Client: The target is a DUF309 domain-containing protein from the FCB group.

Target sequence: MAEPDRSARQKDSYILRPEEAIEPEMSENDWRDFGRGITLFNNGQFWDSHEAWESVWKRHREPSRIFFQGLIQLAASHHQLNRGIYHGVVKHYNNAYLKLVQFPDSFLGVDLGMVKERIRQGLVEAARVGEESLMDFDPSLVVKIESDLQQLGD

Starting minibinder sequence: DLARYLGEQAIEVLAKSGETELVQEVERQVAEVLAQKDELSEAQLVSKMTDVVQSGFSKEMAEN

This is the structural model for those sequences.
Amino acid sequence: MAEPDRSARQKDSYILRPEEAIEPEMSENDWRDFGRGITLFNNGQFWDSHEAWESVWKRHREPSRIFFQGLIQLAASHHQLNRGIYHGVVKHYNNAYLKLVQFPDSFLGVDLGMVKERIRQGLVEAARVGEESLMDFDPSLVVKIESDLQQLGD
Amino acid sequence: DLARYLGEQAIEVLAKSGETELVQEVERQVAEVLAQKDELSEAQLVSKMTDVVQSGFSKEMAEN
């Protein structure tokens, strides 16, 4: 079966081949905005982190750009958690999980293994508390991203 | 049904890989988890479903 060309267009799939789950080339602006996004995320500024990572995502065309989409969706999930919107939490966690599980446990200096495990735990917790009891969601499961590179955008 | 949603979305994504035998196996595993809905809590179903999803994507990445 012929493989579709995924590098030229994003519209068809967000499934990666193994050779596509490689670290993208990052400009100085990319590193700055990426690192700033992590800092904002870890400070609970999820809307602002979403915007910073969207700036990086918009500058990339290669298949691995879905890594940034995964982080954007994680930020969106936590934003909706702060707003008490159950549907937004579970939808964005699910979409983030399905993108990020395609990447190695260390990616662009991020401990992604820990991030993936925390999203999994978040999905389990969302199921445990249910839509009517979202206020009972364990706040310790709101992930903080560990990175060797998060100081780049100070 | 969060477990069903997660499993169905995972299958939809994996189907785009073209790895037909992998997709069929993941479909079988998803069905097996969902068959336990009368025995397990939703949290337990989601936990099992995330295991299925993680394993399926790990196999897709290893097979290519």

Consultant: All the structures and outcomes here are computed predictions, and none has been measured in an experiment.

Client: With the starting binder as the template, does T50D reduce its affinity for the target?

Consultant: Yes, predicted affinity falls sharply. In the template, T50 on helix 3 rests against the target's Y97 and R120, whereas the mutant has no reliable bound arrangement. Aspartate might look like a partner for arginine, but the cost of partly burying its charge probably outweighs any attraction.

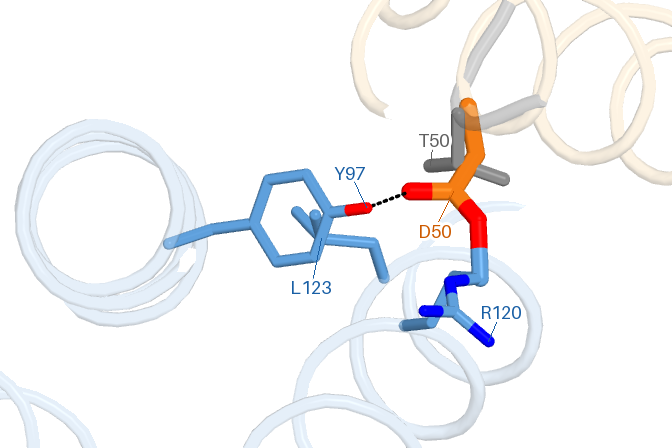
T50D beside target Y97, R120 and L123, with the old side chain gray, the new one orange and target residues blue. The close-ups each come from a single predicted structure, whose polar contacts are dashed; some don't hold up in repeat predictions, and the text doesn't count them.

Client: Does Q9L give the binder better affinity than the template has?

Consultant: No, predicted affinity is poorer. Q9 on helix 1 only grazes target N94 and L98. Leucine does settle against L98, but binder K16 loses its contact with target I15, so the local gain may come at a cost further along the helix.

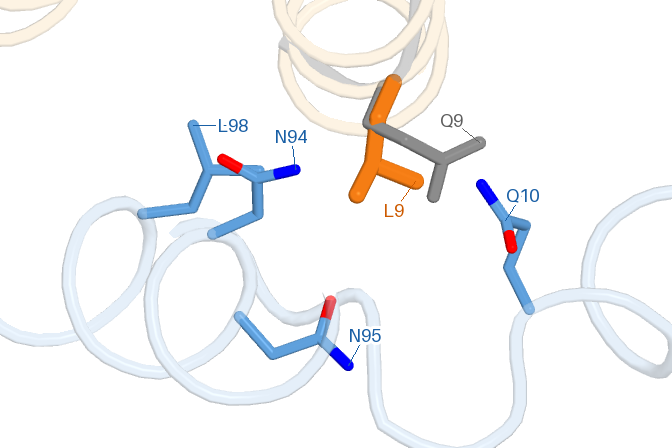
Q9L with target N94, N95 and L98.

Client: Following A43L, how does the binder compare with the template?

Consultant: It is predicted to bind far worse. A43 on helix 3 sits against target A127 and R128, and with leucine there the binder cannot be placed with confidence. The helices probably approach too closely here to admit a bulky side chain.

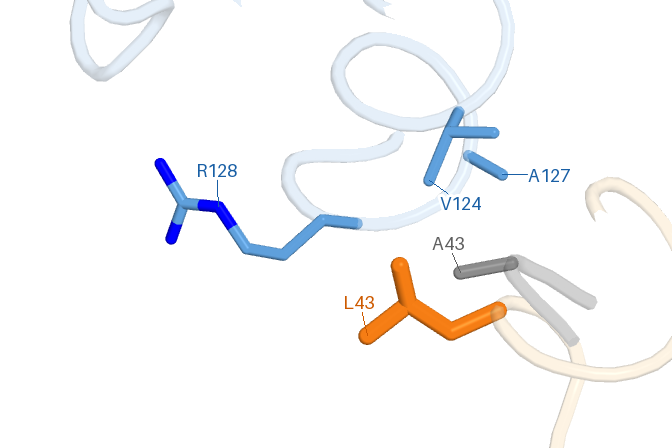
A43L with target V124, A127 and R128.

Client: True or false: A10G together with M61L would boost affinity.

Consultant: False; modelled affinity goes down a long way. Binder position 10 skims target L98 either way, while position 61 moves from target P18 to Q102. Binder Q54 gains a hydrogen bond to target Y97, but binder A43 and V53 lose their packing on A127 and Y97, respectively. Glycine may destabilize helix 1, though the two mutations' effects cannot be separated.

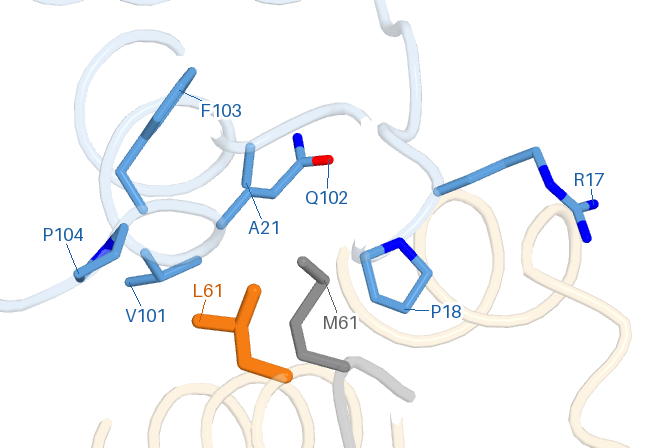
M61L with target P18, V101 and Q102.

Client: Does L2M reduce the binder's affinity?

Consultant: No, it raises the predicted affinity, and this mutant becomes the template. L2, near the start of helix 1, lies on target V90, L123 and A127. Methionine keeps those partners and also reaches A126. Its longer, flexible chain seems to fit this hydrophobic patch better than branched leucine does.

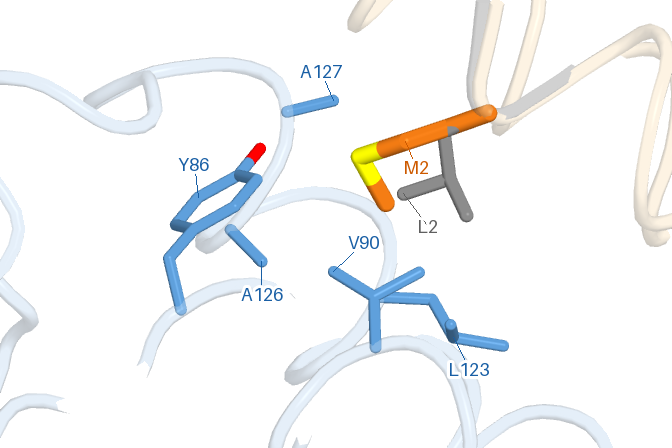
L2M with target V90, L123, A126 and A127.

Client: Give a verdict on V13S: tighter, looser, or the same binding?

Consultant: Much looser, by prediction. Valine and serine at this helix 1 position both touch target I15, and the mutant even adds a contact between binder N64 and target P18. The contacts alone don't explain the drop, but a small polar side chain is probably a poor cover for hydrophobic isoleucine.

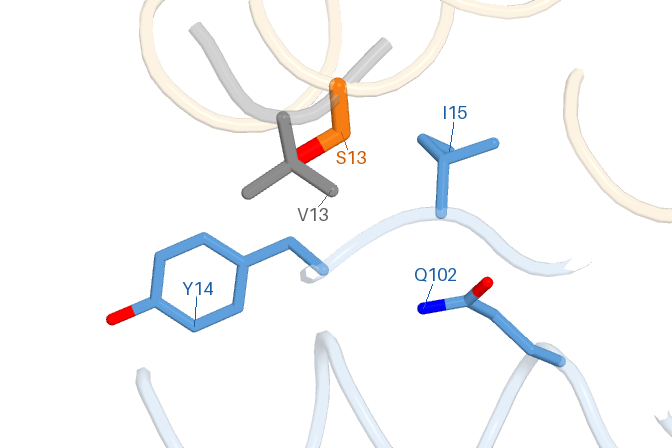
V13S with target Y14, I15 and Q102.

Client: Does L14M lower affinity for the target?

Consultant: Yes, computed affinity decreases greatly. L14 on helix 1 just brushes target I15, and methionine makes no consistent target contact. Over on helix 3, binder E60 loses target I15 and binder M61 loses target P18. This suggests that L14 helps hold the binder's own helices in position.

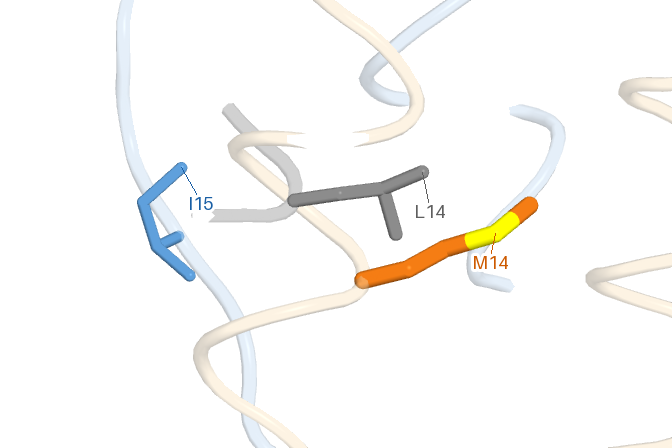
L14M with target I15.

Client: Does S47T give better affinity than the template has?

Consultant: No, poorer affinity is predicted. Serine and threonine at this helix 3 position both make only glancing contact with target R120 and V124, so the contacts offer no explanation.

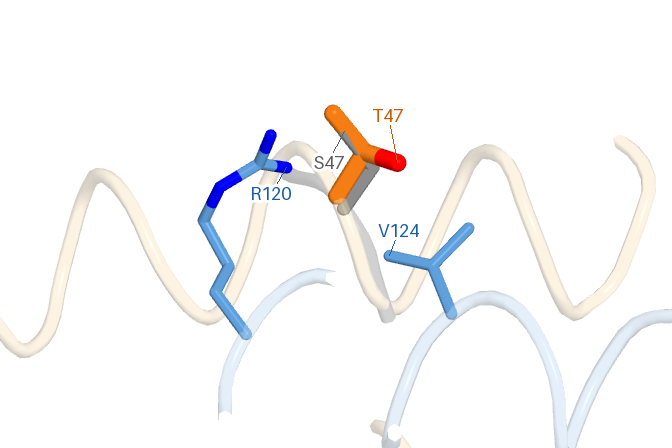
S47T with target R120 and V124.

Client: After Y5W and A10I together, how does binding compare with the template's?

Consultant: It is expected to be far worse. On helix 1, tryptophan lies against target N94 as tyrosine does, and isoleucine, like alanine, hardly reaches target L98. Meanwhile, binder L6 loses L98 and binder E60 loses target I15. The added bulk may disturb the fit, but neither mutation can be blamed individually.

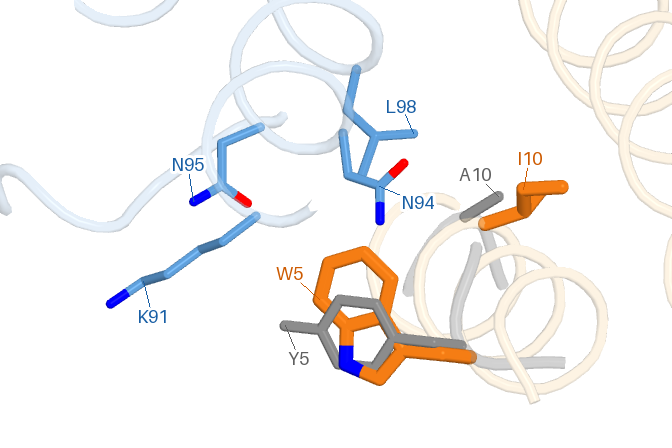
Y5W and A10I with target K91, N94, N95 and L98.

Client: True or false: E60L would boost the binder's affinity.

Consultant: True, predicted affinity goes up, and E60L joins L2M in the template. Both side chains, near the end of helix 3, lie against target I15, but leucine offers a nonpolar surface without glutamate's charge, which probably suits isoleucine better. Neighboring binder M61 also gains contact with target Q102.

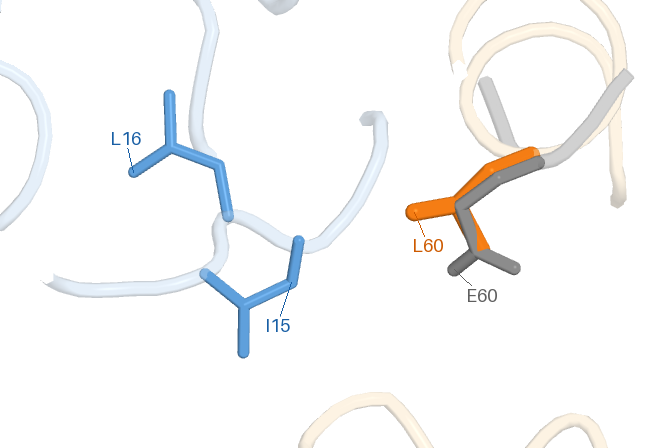
E60L with target I15 and L16.

Client: Does V13I combined with V46Y reduce affinity?

Consultant: Yes, it greatly reduces the modelled affinity. Binder I13 keeps target I15 and adds L98 and Q102. Y46 on helix 3 keeps valine's target partners, L123, V124 and A127, and adds a hydrogen bond to N94. However, the binder shifts, and its M2 leaves L123, A126 and A127 for N94. The new contacts apparently fail to make up for that displacement, to which either mutation could contribute.

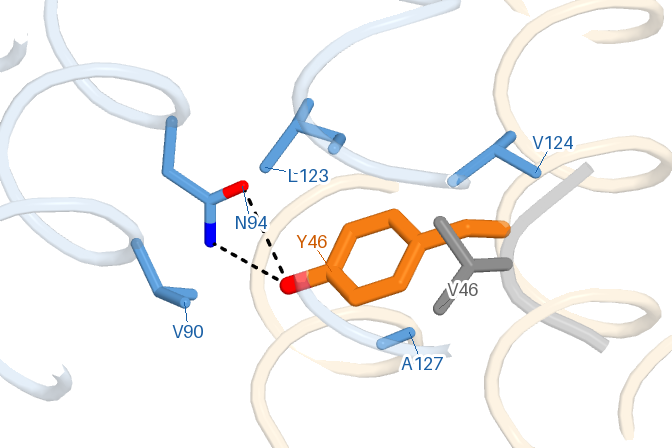
V46Y with target N94, L123, V124 and A127.

Client: What is the verdict on F57T: tighter, looser, or the same?

Consultant: About the same in the predictions, so the template keeps F57. This helix 3 ring spans target I15, L98, V101 and Q102, while threonine reaches only V101 and Q102. Binder L6 and K16 also lose target L98 and I15, respectively. Why these losses cost so little is unclear from the contacts.

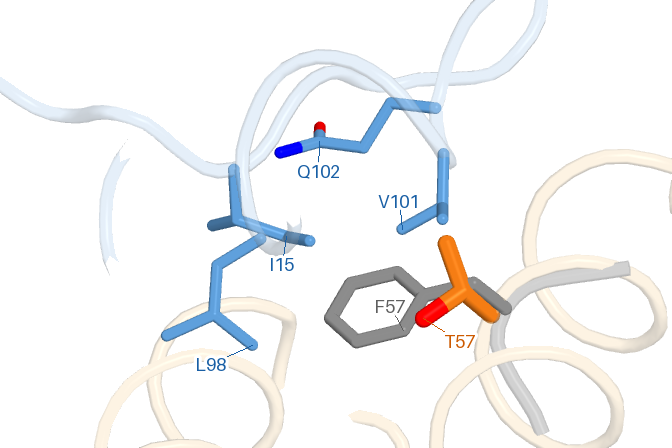
F57T with target I15, L98, V101 and Q102.

Client: Do V46W and L60M together reduce affinity?

Consultant: Yes, predicted affinity decreases steeply. Binder W46 adds target V90 to valine's contacts, and binder position 60 trades target I15 for P18. The binder shifts, with its M2 again leaving target L123, A126 and A127 for N94. The resemblance to the V46Y-containing mutant suggests that a large ring at 46 crowds M2 out, although neither mutant isolates that effect.

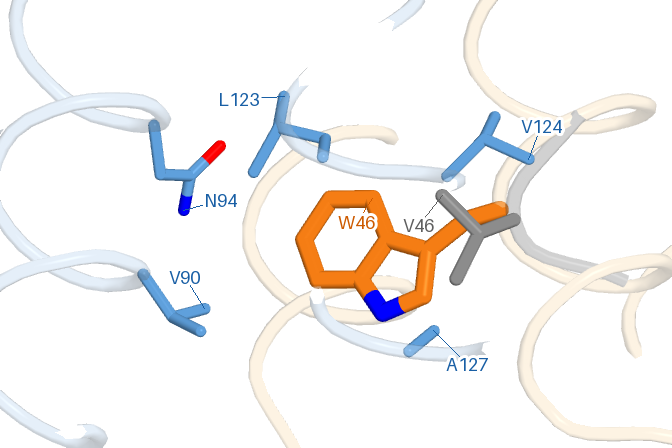
V46W with target V90, L123, V124 and A127.

Client: Does S47Q with T50L give better affinity than the template has?

Consultant: Yes, better affinity is predicted, and both helix 3 mutations enter the template. Glutamine lies against target V124, which serine scarcely reaches. Leucine gives up threonine's packing and backbone hydrogen bond with target Y97, keeps R120 and adds L123. Binder Q54 switches its hydrogen bond from Y97 to R120, and binder Y5 gains target V90. The longer side chains may cover this target helix better, but the credit belongs to the pair.

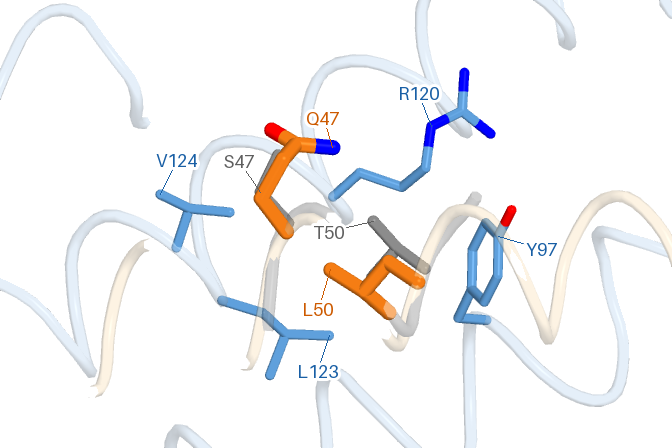
T50L and S47Q with target Y97, R120, L123 and V124.

Client: Following V46A and F57N, how does the binder compare with the template?

Consultant: It is predicted to bind worse. Binder A46 loses target L123 and only skims V124 and A127. Binder N57 hydrogen-bonds to the backbone of target V101 but gives up I15 and L98, and binder Q54 loses its bond to target R120. Alanine may leave a gap that valine fills, though F57N could share the responsibility.

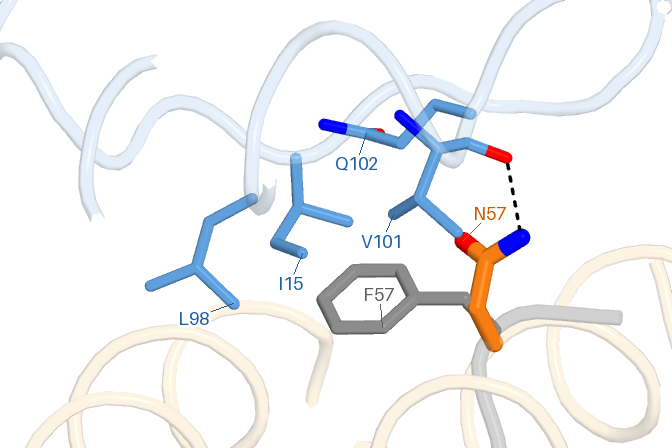
F57N with target I15, L98, V101 and Q102.

Client: True or false: Q54M would boost affinity.

Consultant: False; computed affinity stays about level, and the template keeps Q54. On helix 3, glutamine's hydrogen bond to target R120 gives way to methionine packing against the same residue. Arginine has both a charged tip and a nonpolar stem, and the two interactions seem to be of similar value here.

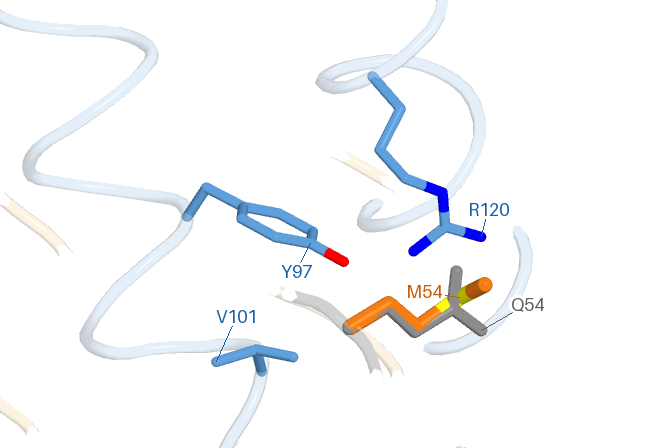
Q54M with target Y97, V101 and R120.

Client: Does E42R reduce the binder's affinity?

Consultant: No, it leaves predicted affinity roughly as it is, and the template is unchanged. E42, early in helix 3, hardly meets target A127. Arginine lies against it and hydrogen-bonds to the backbone of A127 and R128. However, binder M2 loses target L123 and binder A43 loses A127, so gains and losses may cancel.

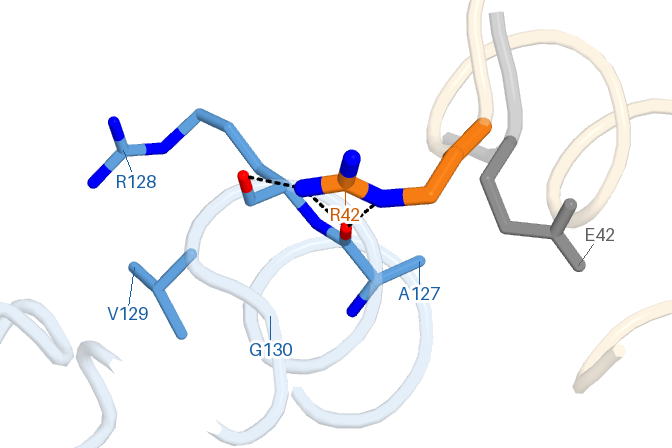
E42R with target A127, R128, V129 and G130.

Client: Give a verdict on L6K plus V53D: tighter, looser, or the same?

Consultant: Far looser, by prediction. In the template, L6 on helix 1 contacts target N94 and L123, and V53 on helix 3 contacts target Y97. The mutant yields no dependable bound structure. Burying charges in place of these hydrophobic side chains is a likely cause, though the share of each is unknown.

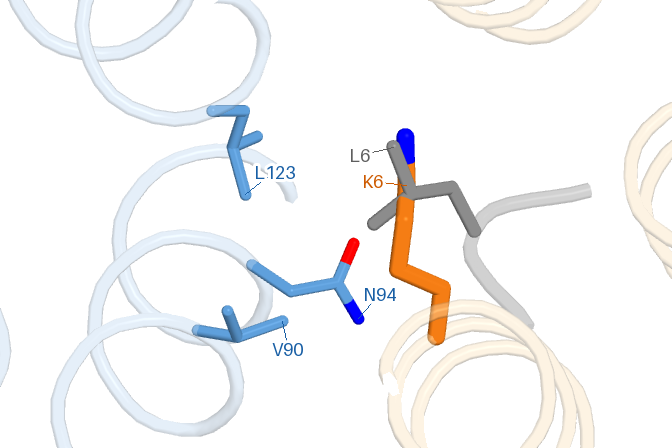
L6K with target V90, N94 and L123.

Client: Which design comes out best overall?

Consultant: The template carrying L2M, S47Q, T50L and E60L. It is predicted to bind far better than the starting binder, and its interface is modelled with confidence.

Its sequence: DMARYLGEQAIEVLAKSGETELVQEVERQVAEVLAQKDELSEAQLVQKMLDVVQSGFSKLMAEN

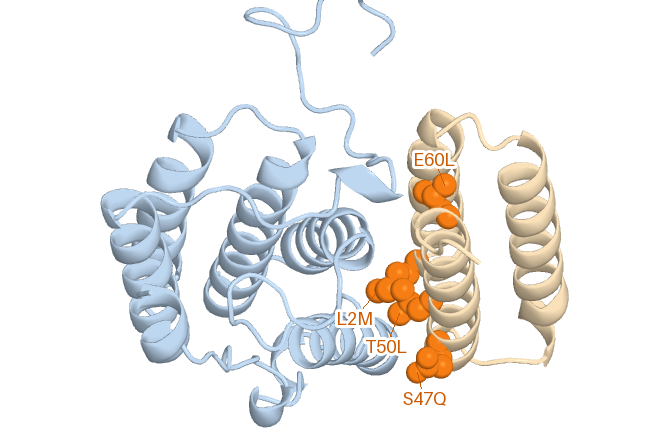
The whole final complex, with the target pale blue, the binder pale orange and the side chains changed by L2M, S47Q, T50L and E60L as orange spheres.

Client: What does this target want from a binder?

Consultant: The predictions favor a mostly hydrophobic face on helices 1 and 3, covering two regions. Around target V90 and the helix from R120 to R128, they favor flexible methionine at binder position 2, small alanine at 43 and medium-sized valine at 46, with Q47 and L50 as a pair. Around target I15, they favor nonpolar V13 and L60 on the binder, with L14 as a likely support. Between these regions, binder L6 and V53 cover target N94 and Y97. There is more latitude at binder positions 42, 54 and 57, where arginine, methionine and threonine, respectively, each make little predicted difference.

The predictions argue against aspartate at binder position 50, bulk at 43 and serine at 13, and even against the modest changes Q9L, L14M and S47T. With less certainty, because the mutations come in pairs, they also disfavor large rings at 46 and charges at 6 and 53. Overall, they favor side chains that improve the local fit while leaving the rest of the binder seated.